# Nanobody edits against an S1 RNA-binding domain-containing protein

The target was an S1 RNA-binding domain-containing protein from Pseudomonadota.

Target sequence: MELFGEHCSHCSRRADEATRDVESWLKCEFMVDKVGQEFTGVVSSVTSFGLFVELDKVFIDGLIHVTALGDDYYHFDASKHRLLGERTNKSFRLGDSLKVQVVKVNLDDKKIDLALVGAEQKKKVVSKRFKRKQR

Starting nanobody, numbered sequentially: QVQLVESGGGLVQPGRSLRLSCAASGYLSYYNPIAWYRQAPGKQRELVASILGSTMTDYADSVKGRFTISRDNGKNTVYLQMNSLKPEDTAVYYCNVMTKDYWGQGTQVTVSS

Computed backbone of the complex, before any changes:
């Protein structure tokens, strides 16, 4: 019964793939209600496009696009697995812990866009002794 | 489980072109960045080009303007079009899924007169 054995293996593999897809979709659907919420996470990949961050507790990767890392130009260094700010010399590396905010969830693509919390430089104007609310 | 198979390498004269292919078998999300790396004898593996989705691309300075990375959405295949090849481009070329650390076996490119 070689044919039956092969068919059963194929169906089992298909069922496993379908289960993974449903779980990913459900995780993303759960995250839709979390847009605007902050999470801690760990940089799981550094790319020229930005940082992939695995969010704690939910174990879903999101992307901080390189243009969202702050007011600087970030160079990707593949050999050191880092993004390095040209002006500030800030670096982001594989394994870094970050605080991030969920900006957008795309259920169709199972994609989560993130923003970096606390690294923004929104006010570079010469201070008038104090800054207004920055949040 | 994803397997990556590189193809299209060969021996060519300087100034000629080659097109490398990286075919992925198994499940691979469109949102996984795919890259081409190369390793010359006695040197470390270096990033050559990367693509996220079908339109977000990045290149090493040494190949910018000569190499083009692209992705065929229907075939789960990534290409590296290498034009104006130089002897310095001689290396084993590998494709890689950047977020999953999956690597192919590599394909040899030799540029020699």
């Amino acid at each position: 019964m070689e044919l039956f054995g092969e068919h059963c293996s194929h169906c089992s593999r298909r069922a496993d793939e379908a289960t993974r897809d449903v779980e990913s979709w459900l995780k993303c659907e759960f995250m839709v209600d979390k847009v605007g919420q902050e999470f801690t996470g760990v940089v799981s990949s550094v790319t020229s496009f930005g940082l992939f961050v695995e969010l704690d507790k939910v174990f879903i990767d999101g992307l901080i696009h390189v243009t969202a890392l702050g007011d600087d130009y970030y160079h990707f260094d593949a050999s050191k697995h880092r993004l390095l700010g040209e002006r500030t010399n800030k670096s982001f590396r594989l394994g870094d812990s970050l605080k991030v905010q969920v900006v957008k969830v795309n259920l169709d693509d199972k994609k989560i866009d993130l923003a970096l919390v606390g690294a923004e430089q929104k006010k570079k104007v010469v201070s008038k002794r104090f800054k207004r609310k920055q949040r | 489980q994803v397997q990556l198979v590189e193809s299209g390498g060969g021996l060519v004269q300087p100034g000629r072109s080659l097109r490398l292919s990286c075919a992925a078998s198994g499940y691979l999300s469109y949102y996984n960045p795919i890259a081409w790396y190369r390793q010359a004898p006695g040197k470390q593996r270096e990033l050559v080009a990367s693509i996220l989705g079908s339109t977000m691309t990045d290149y090493a300075d040494s190949v910018k303007g000569r190499f083009t990375i692209s992705r065929d959405n229907g075939k789960n295949t990534v290409y590296l079009q290498m034009n104006s090849l130089k002897p310095e481009d001689t290396a084993v070329y590998y494709c890689n899924v950047m977020t999953k650390d999956y690597w192919g076996q590599g394909t040899q490119v030799t540029v020699s007169s």

All structures and effects on binding described here were computed rather than measured.

Mutant 1. Y31L, D58N and T99Y were made in the starting nanobody, the first template. Y31 (CDR1) had rested against target F52, L63 and K111, D58 (CDR2) had hydrogen-bonded to target S48, and T99 (CDR3) had touched target S45 and F52. The calculation disfavored the mutant. It could not be placed reliably on the target, so the cause stayed unclear, and the template was kept.

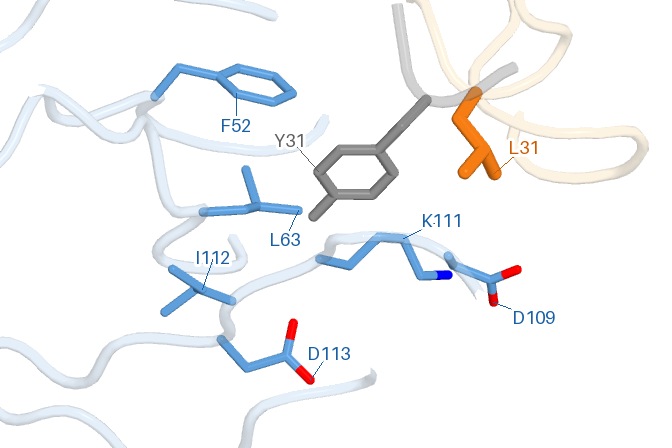
Y31L near target F52, L63 and K111, with the old side chain gray, the new one orange and target residues blue. Dashes in these pictures mark polar contacts in a single prediction; the text follows the consensus of the predictions, so the two can differ.

Mutant 2. L52F and D58R changed CDR2, where binder L52 had lain against target F49 and F52, and D58 had bonded to target S48. Predicted affinity was lower, and both edits were dropped. No dependable binding geometry emerged, perhaps because one or both larger side chains crowded the region around target F49.

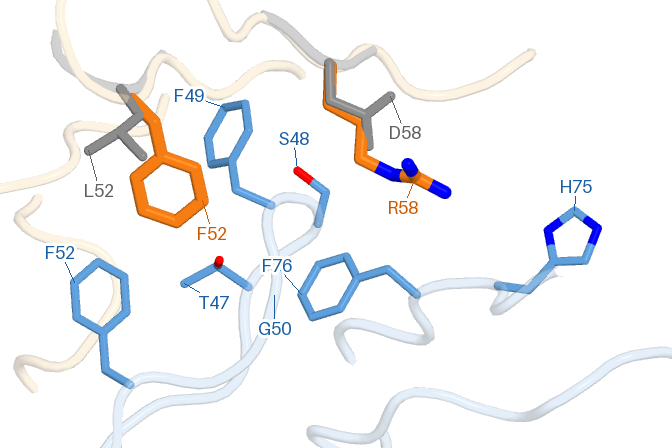
L52F and D58R beside target S48, F49 and F52.

Mutant 3. M56E replaced a CDR2 methionine that had leaned on target F49. The result was a predicted gain, and this mutant became the template. E56 kept that contact and also reached target H65, forming a hydrogen bond. Glutamate probably suited the site because its methylene groups could cover the aromatic ring while its carboxylate paired with the histidine.

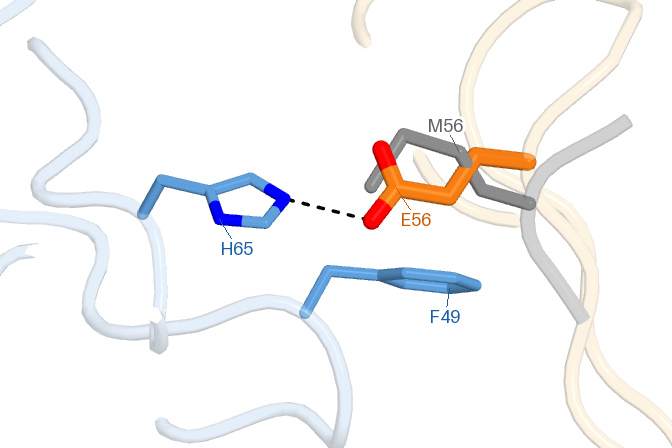
M56E with target F49 and H65.

Mutant 4. M98E altered a CDR3 residue that had contacted target T47 and F76. The edit was favored by the calculation and carried forward. E98 stayed against T47, left F76 and hydrogen-bonded to both the backbone and side chain of target S48, while binder Y27 picked up target E17. Anchoring the S48 loop through polar bonds likely outweighed the lost hydrophobic contact.

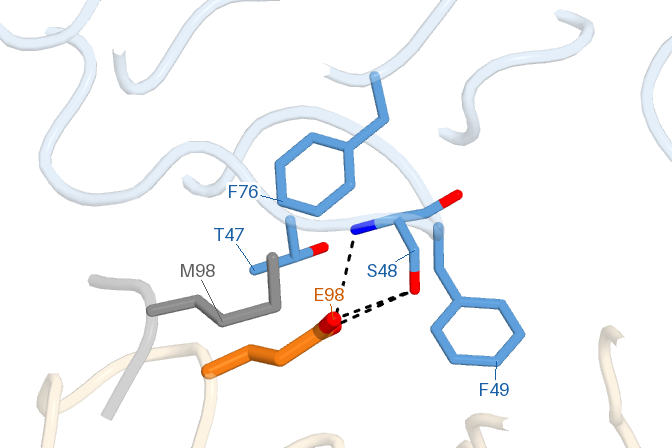
M98E among target T47, S48, F49 and F76.

Mutant 5. Y27R, Y31D and S50Q came together. In CDR1, Y27 had touched target E17 and D21, while Y31 had sat against target F52, L63 and K111 and bonded to the backbone of L63 and I112. S50 (CDR2) had bonded to target S48 and touched F49. A large predicted loss followed, and the template stood. The modelled placement was uncertain, though glutamine may have been too long for the serine's site.

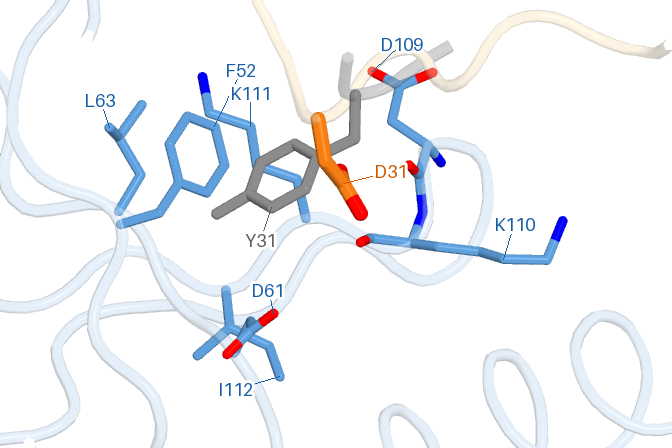
Y31D near target F52, L63, K111 and I112.

Mutant 6. K100S shortened a CDR3 lysine that had made no consistent target contact. Predicted affinity fell, so the lysine stayed. Serine had no regular partner either, but binder Y31 lost its packing and backbone bond with target L63, and framework Y37 lost target A78. This suggested an indirect role for K100, possibly in shaping CDR3.

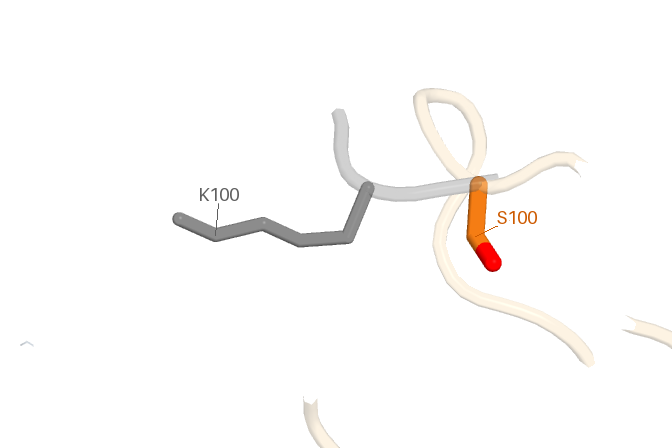
K100S, with no target residue near enough to be drawn.

Mutant 7. E98M and T99H were paired in CDR3. E98 had touched target T47 and bonded to S48, and T99 had touched target S45 and F52, bonding to S45 through its own backbone. The calculation strongly disfavored the pair, which was discarded. M98 and H99 kept the packing but none of those hydrogen bonds. The nanobody shifted, with Y27 leaving target E17 and D21, Y31 trading target F52 for D109, and framework L47 meeting target F76 and A78. The missing S48 bonds probably contributed, in line with mutant 4.

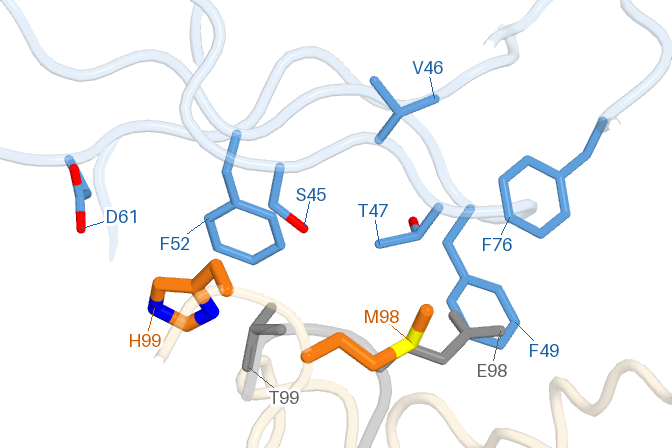
E98M and T99H beside target S45, T47 and F52.

Mutant 8. Y31E and T99N replaced the tyrosine that had engaged target F52, L63, K111 and I112 and the threonine that had met target S45 and F52. This gave a predicted loss and left the template unchanged. In a shifted complex, E31 touched only target F52, and N99 merely grazed target S45 to T47. Binder D58 gained target F49, but binder Y27, P33 and Y37 lost target D21, F52 and A78, respectively. The rearrangement seemed to cost more than it returned.

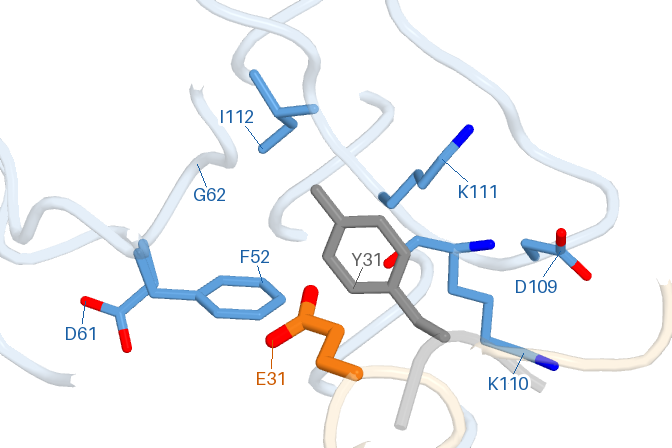
Y31E near target F52, D109 and K111.

Mutant 9. Y30L, D58N and T99N were combined. Y30 (CDR1) had only brushed target D109, D58 had by now only skimmed target F49 and R132, and T99 had held target S45 and F52. Predicted affinity was higher, and all three edits entered the template. N58 bonded to the backbone of target S48 and lay against F49, N99 retained target F52, and L30 had no lasting contact. The N58 amide, which can donate hydrogen bonds as aspartate cannot, was a plausible contributor, but it was never tested alone.

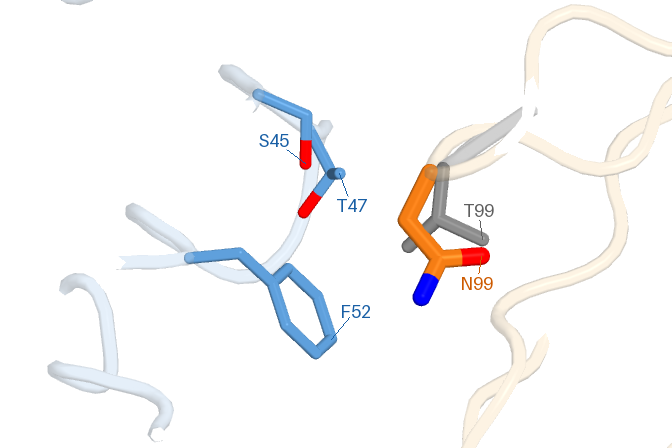
T99N with target S45, T47 and F52.

Mutant 10. G26R, T57A and E98Y spanned the three CDRs. G26 had lightly touched target E17, T57 had grazed target F49, and E98 had contacted target T47 and bonded to S48. The predicted loss was large, and none was kept. Y98 touched T47 without bonding to S48, R26 sat near the like-charged target R20, and A57 still grazed F49. Binder N58 also lost its S48 bond, and Y37 and N99 lost target A78 and F52. Charge repulsion and a loosened hold on S48 could both have mattered.

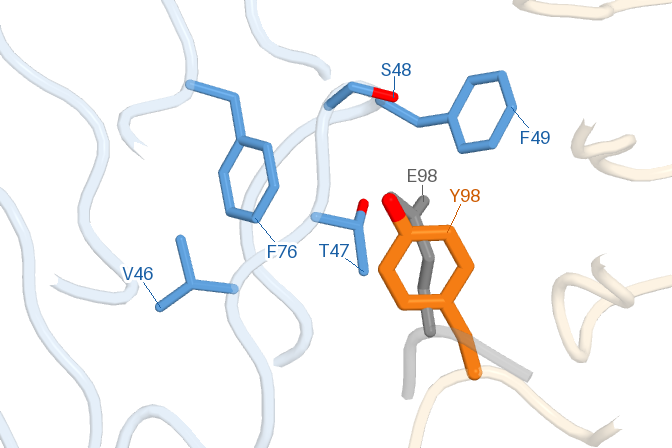
E98Y among target T47, S48, F49 and F76.

Mutant 11. P33N and L52T introduced polar side chains. P33 (CDR1) had nestled against target T47, F49 and F52, and binder L52 against target F49. Predicted affinity was much lower, so the template remained. The calculation found no trustworthy arrangement, possibly because polar groups covered this aromatic patch poorly.

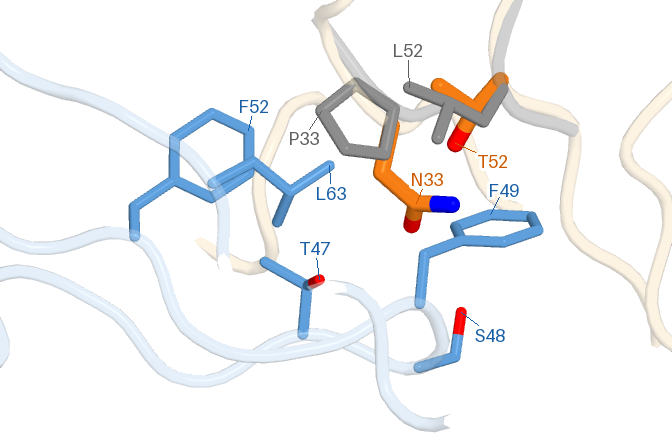
P33N and L52T beside target T47, F49 and F52.

Mutant 12. Y27F, Y31D and S50R were made together. Y27 had hydrogen-bonded to target D21, Y31 had engaged target F52, L63, K111 and I112, and S50 had bonded to target S48 alongside F49. The combination was strongly disfavored by the calculation and set aside. Its contacts could not be assigned reliably. Removing the Y27 hydroxyl or forcing arginine into a serine's space might have hurt, and the share of Y31D was unknown.

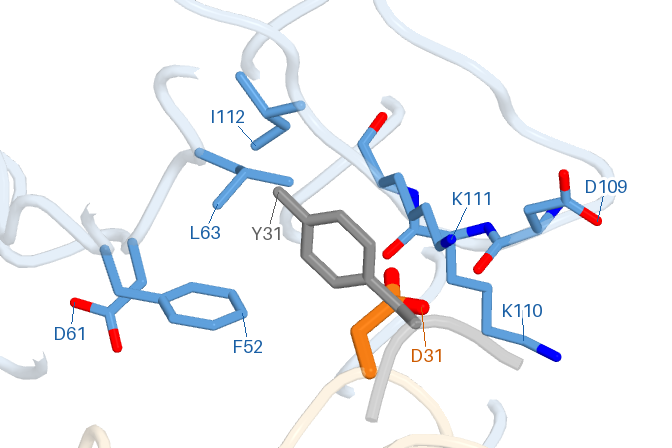
Y31D with target F52, D61, L63 and D109.

Mutant 13. P33T and L52W replaced the proline lying on target T47, F49 and F52 and the leucine lying on target F49. The outcome was a large predicted loss, and neither edit was adopted. No clear binding mode was found. As in mutants 2 and 11, the patch appeared sensitive to the shape of the side chains covering it.

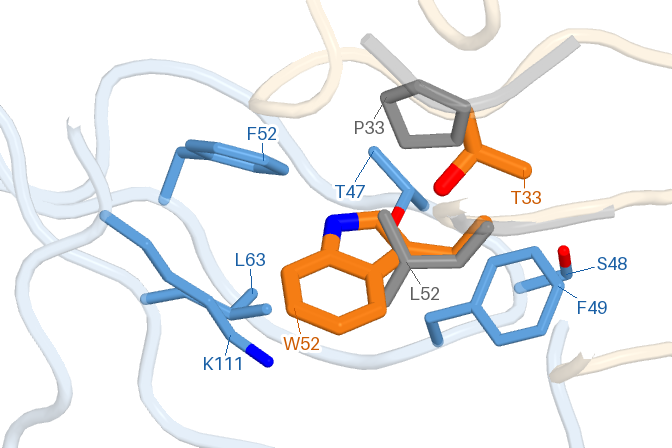
P33T and L52W near target T47, F49, F52 and K111.

Mutant 14. Y31L, I51R and L52I changed CDR1 and CDR2. Y31 had contacted target F52, L63, K111 and I112, while I51 had grazed target F49 and L52 had rested on it. Predicted affinity dropped sharply, and the template was retained. L31 kept only K111, whereas R51 and I52 met F49 much as before. Leucine may have surrendered the tyrosine's contacts without compensation, or arginine may have disturbed a position that usually points into the nanobody's core.

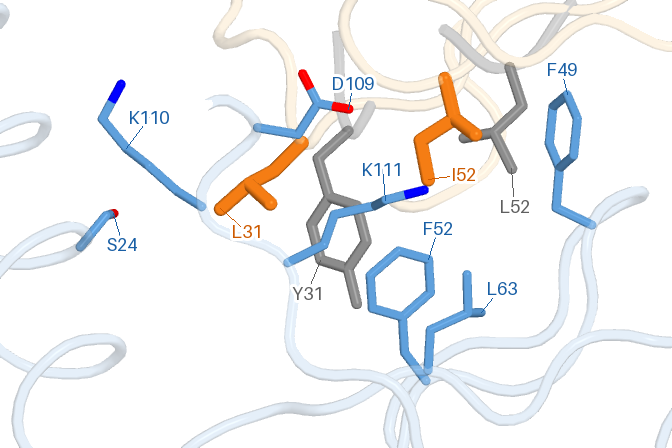
Y31L and L52I with target F49, F52, L63 and K111.

Mutant 15. Y31E and I34M both lay in CDR1. Y31 had packed against target F52, L63 and K111 and bonded to the backbone of L63 and I112, while I34 had lacked a regular target partner. The calculation favored this mutant, making it the template. E31 formed a backbone-to-backbone hydrogen bond with target D109, and binder L30 settled against the same residue. M34 had no steady partner, and binder P33 lost target T47. CDR1 had probably reseated, though the contacts did not explain why glutamate suited it. E31 and N99 had also been paired in mutant 8, so the different outcome presumably depended on L30, M34 or N58.

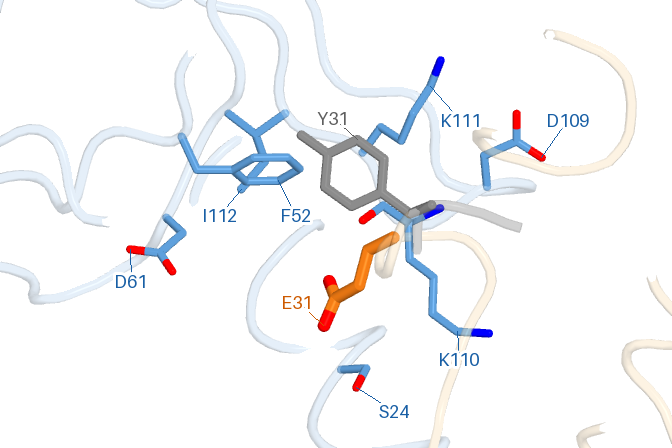
Y31E beside target D109, K110 and K111.

Mutant 15 was the best design overall, carrying Y30L, Y31E, I34M, M56E, D58N, M98E and T99N. Its predicted affinity was far higher than that of the starting nanobody, and its interface was modelled with confidence.

Final sequence: QVQLVESGGGLVQPGRSLRLSCAASGYLSLENPMAWYRQAPGKQRELVASILGSTETNYADSVKGRFTISRDNGKNTVYLQMNSLKPEDTAVYYCNVENKDYWGQGTQVTVSS

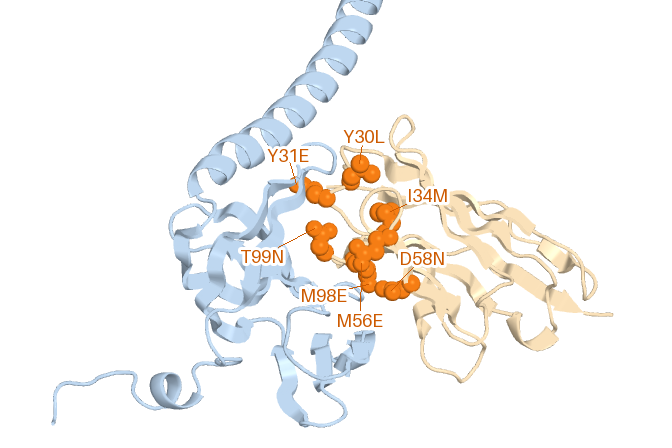
The whole final complex, with the target pale blue, the binder pale orange and side chains that differ from the start as orange spheres.

The predictions favored a binder that surrounded target S48 with hydrogen-bond partners: a small serine at binder position 50, asparagine at 58 and glutamate at 98. They also favored compact nonpolar cover for the target's F49 and F52 patch from binder P33 and L52, with glutamate at 56 bridging target F49 and H65. The glutamates at 56 and 98 had the clearest support, each having been tested alone. Around this center, binder Y27 bonded to target D21 and S24, L30 and the E31 backbone held target D109, N99 touched target F52, and framework Y37 and L47 covered target A78 and F76.

The calculations argued against replacing binder E98 with methionine or tyrosine, and against trimming K100 to serine. On the weaker evidence of combined edits, they also disfavored long side chains at binder position 50, polar replacements for P33, polar or aromatic ones for L52, and positive charge near target R20.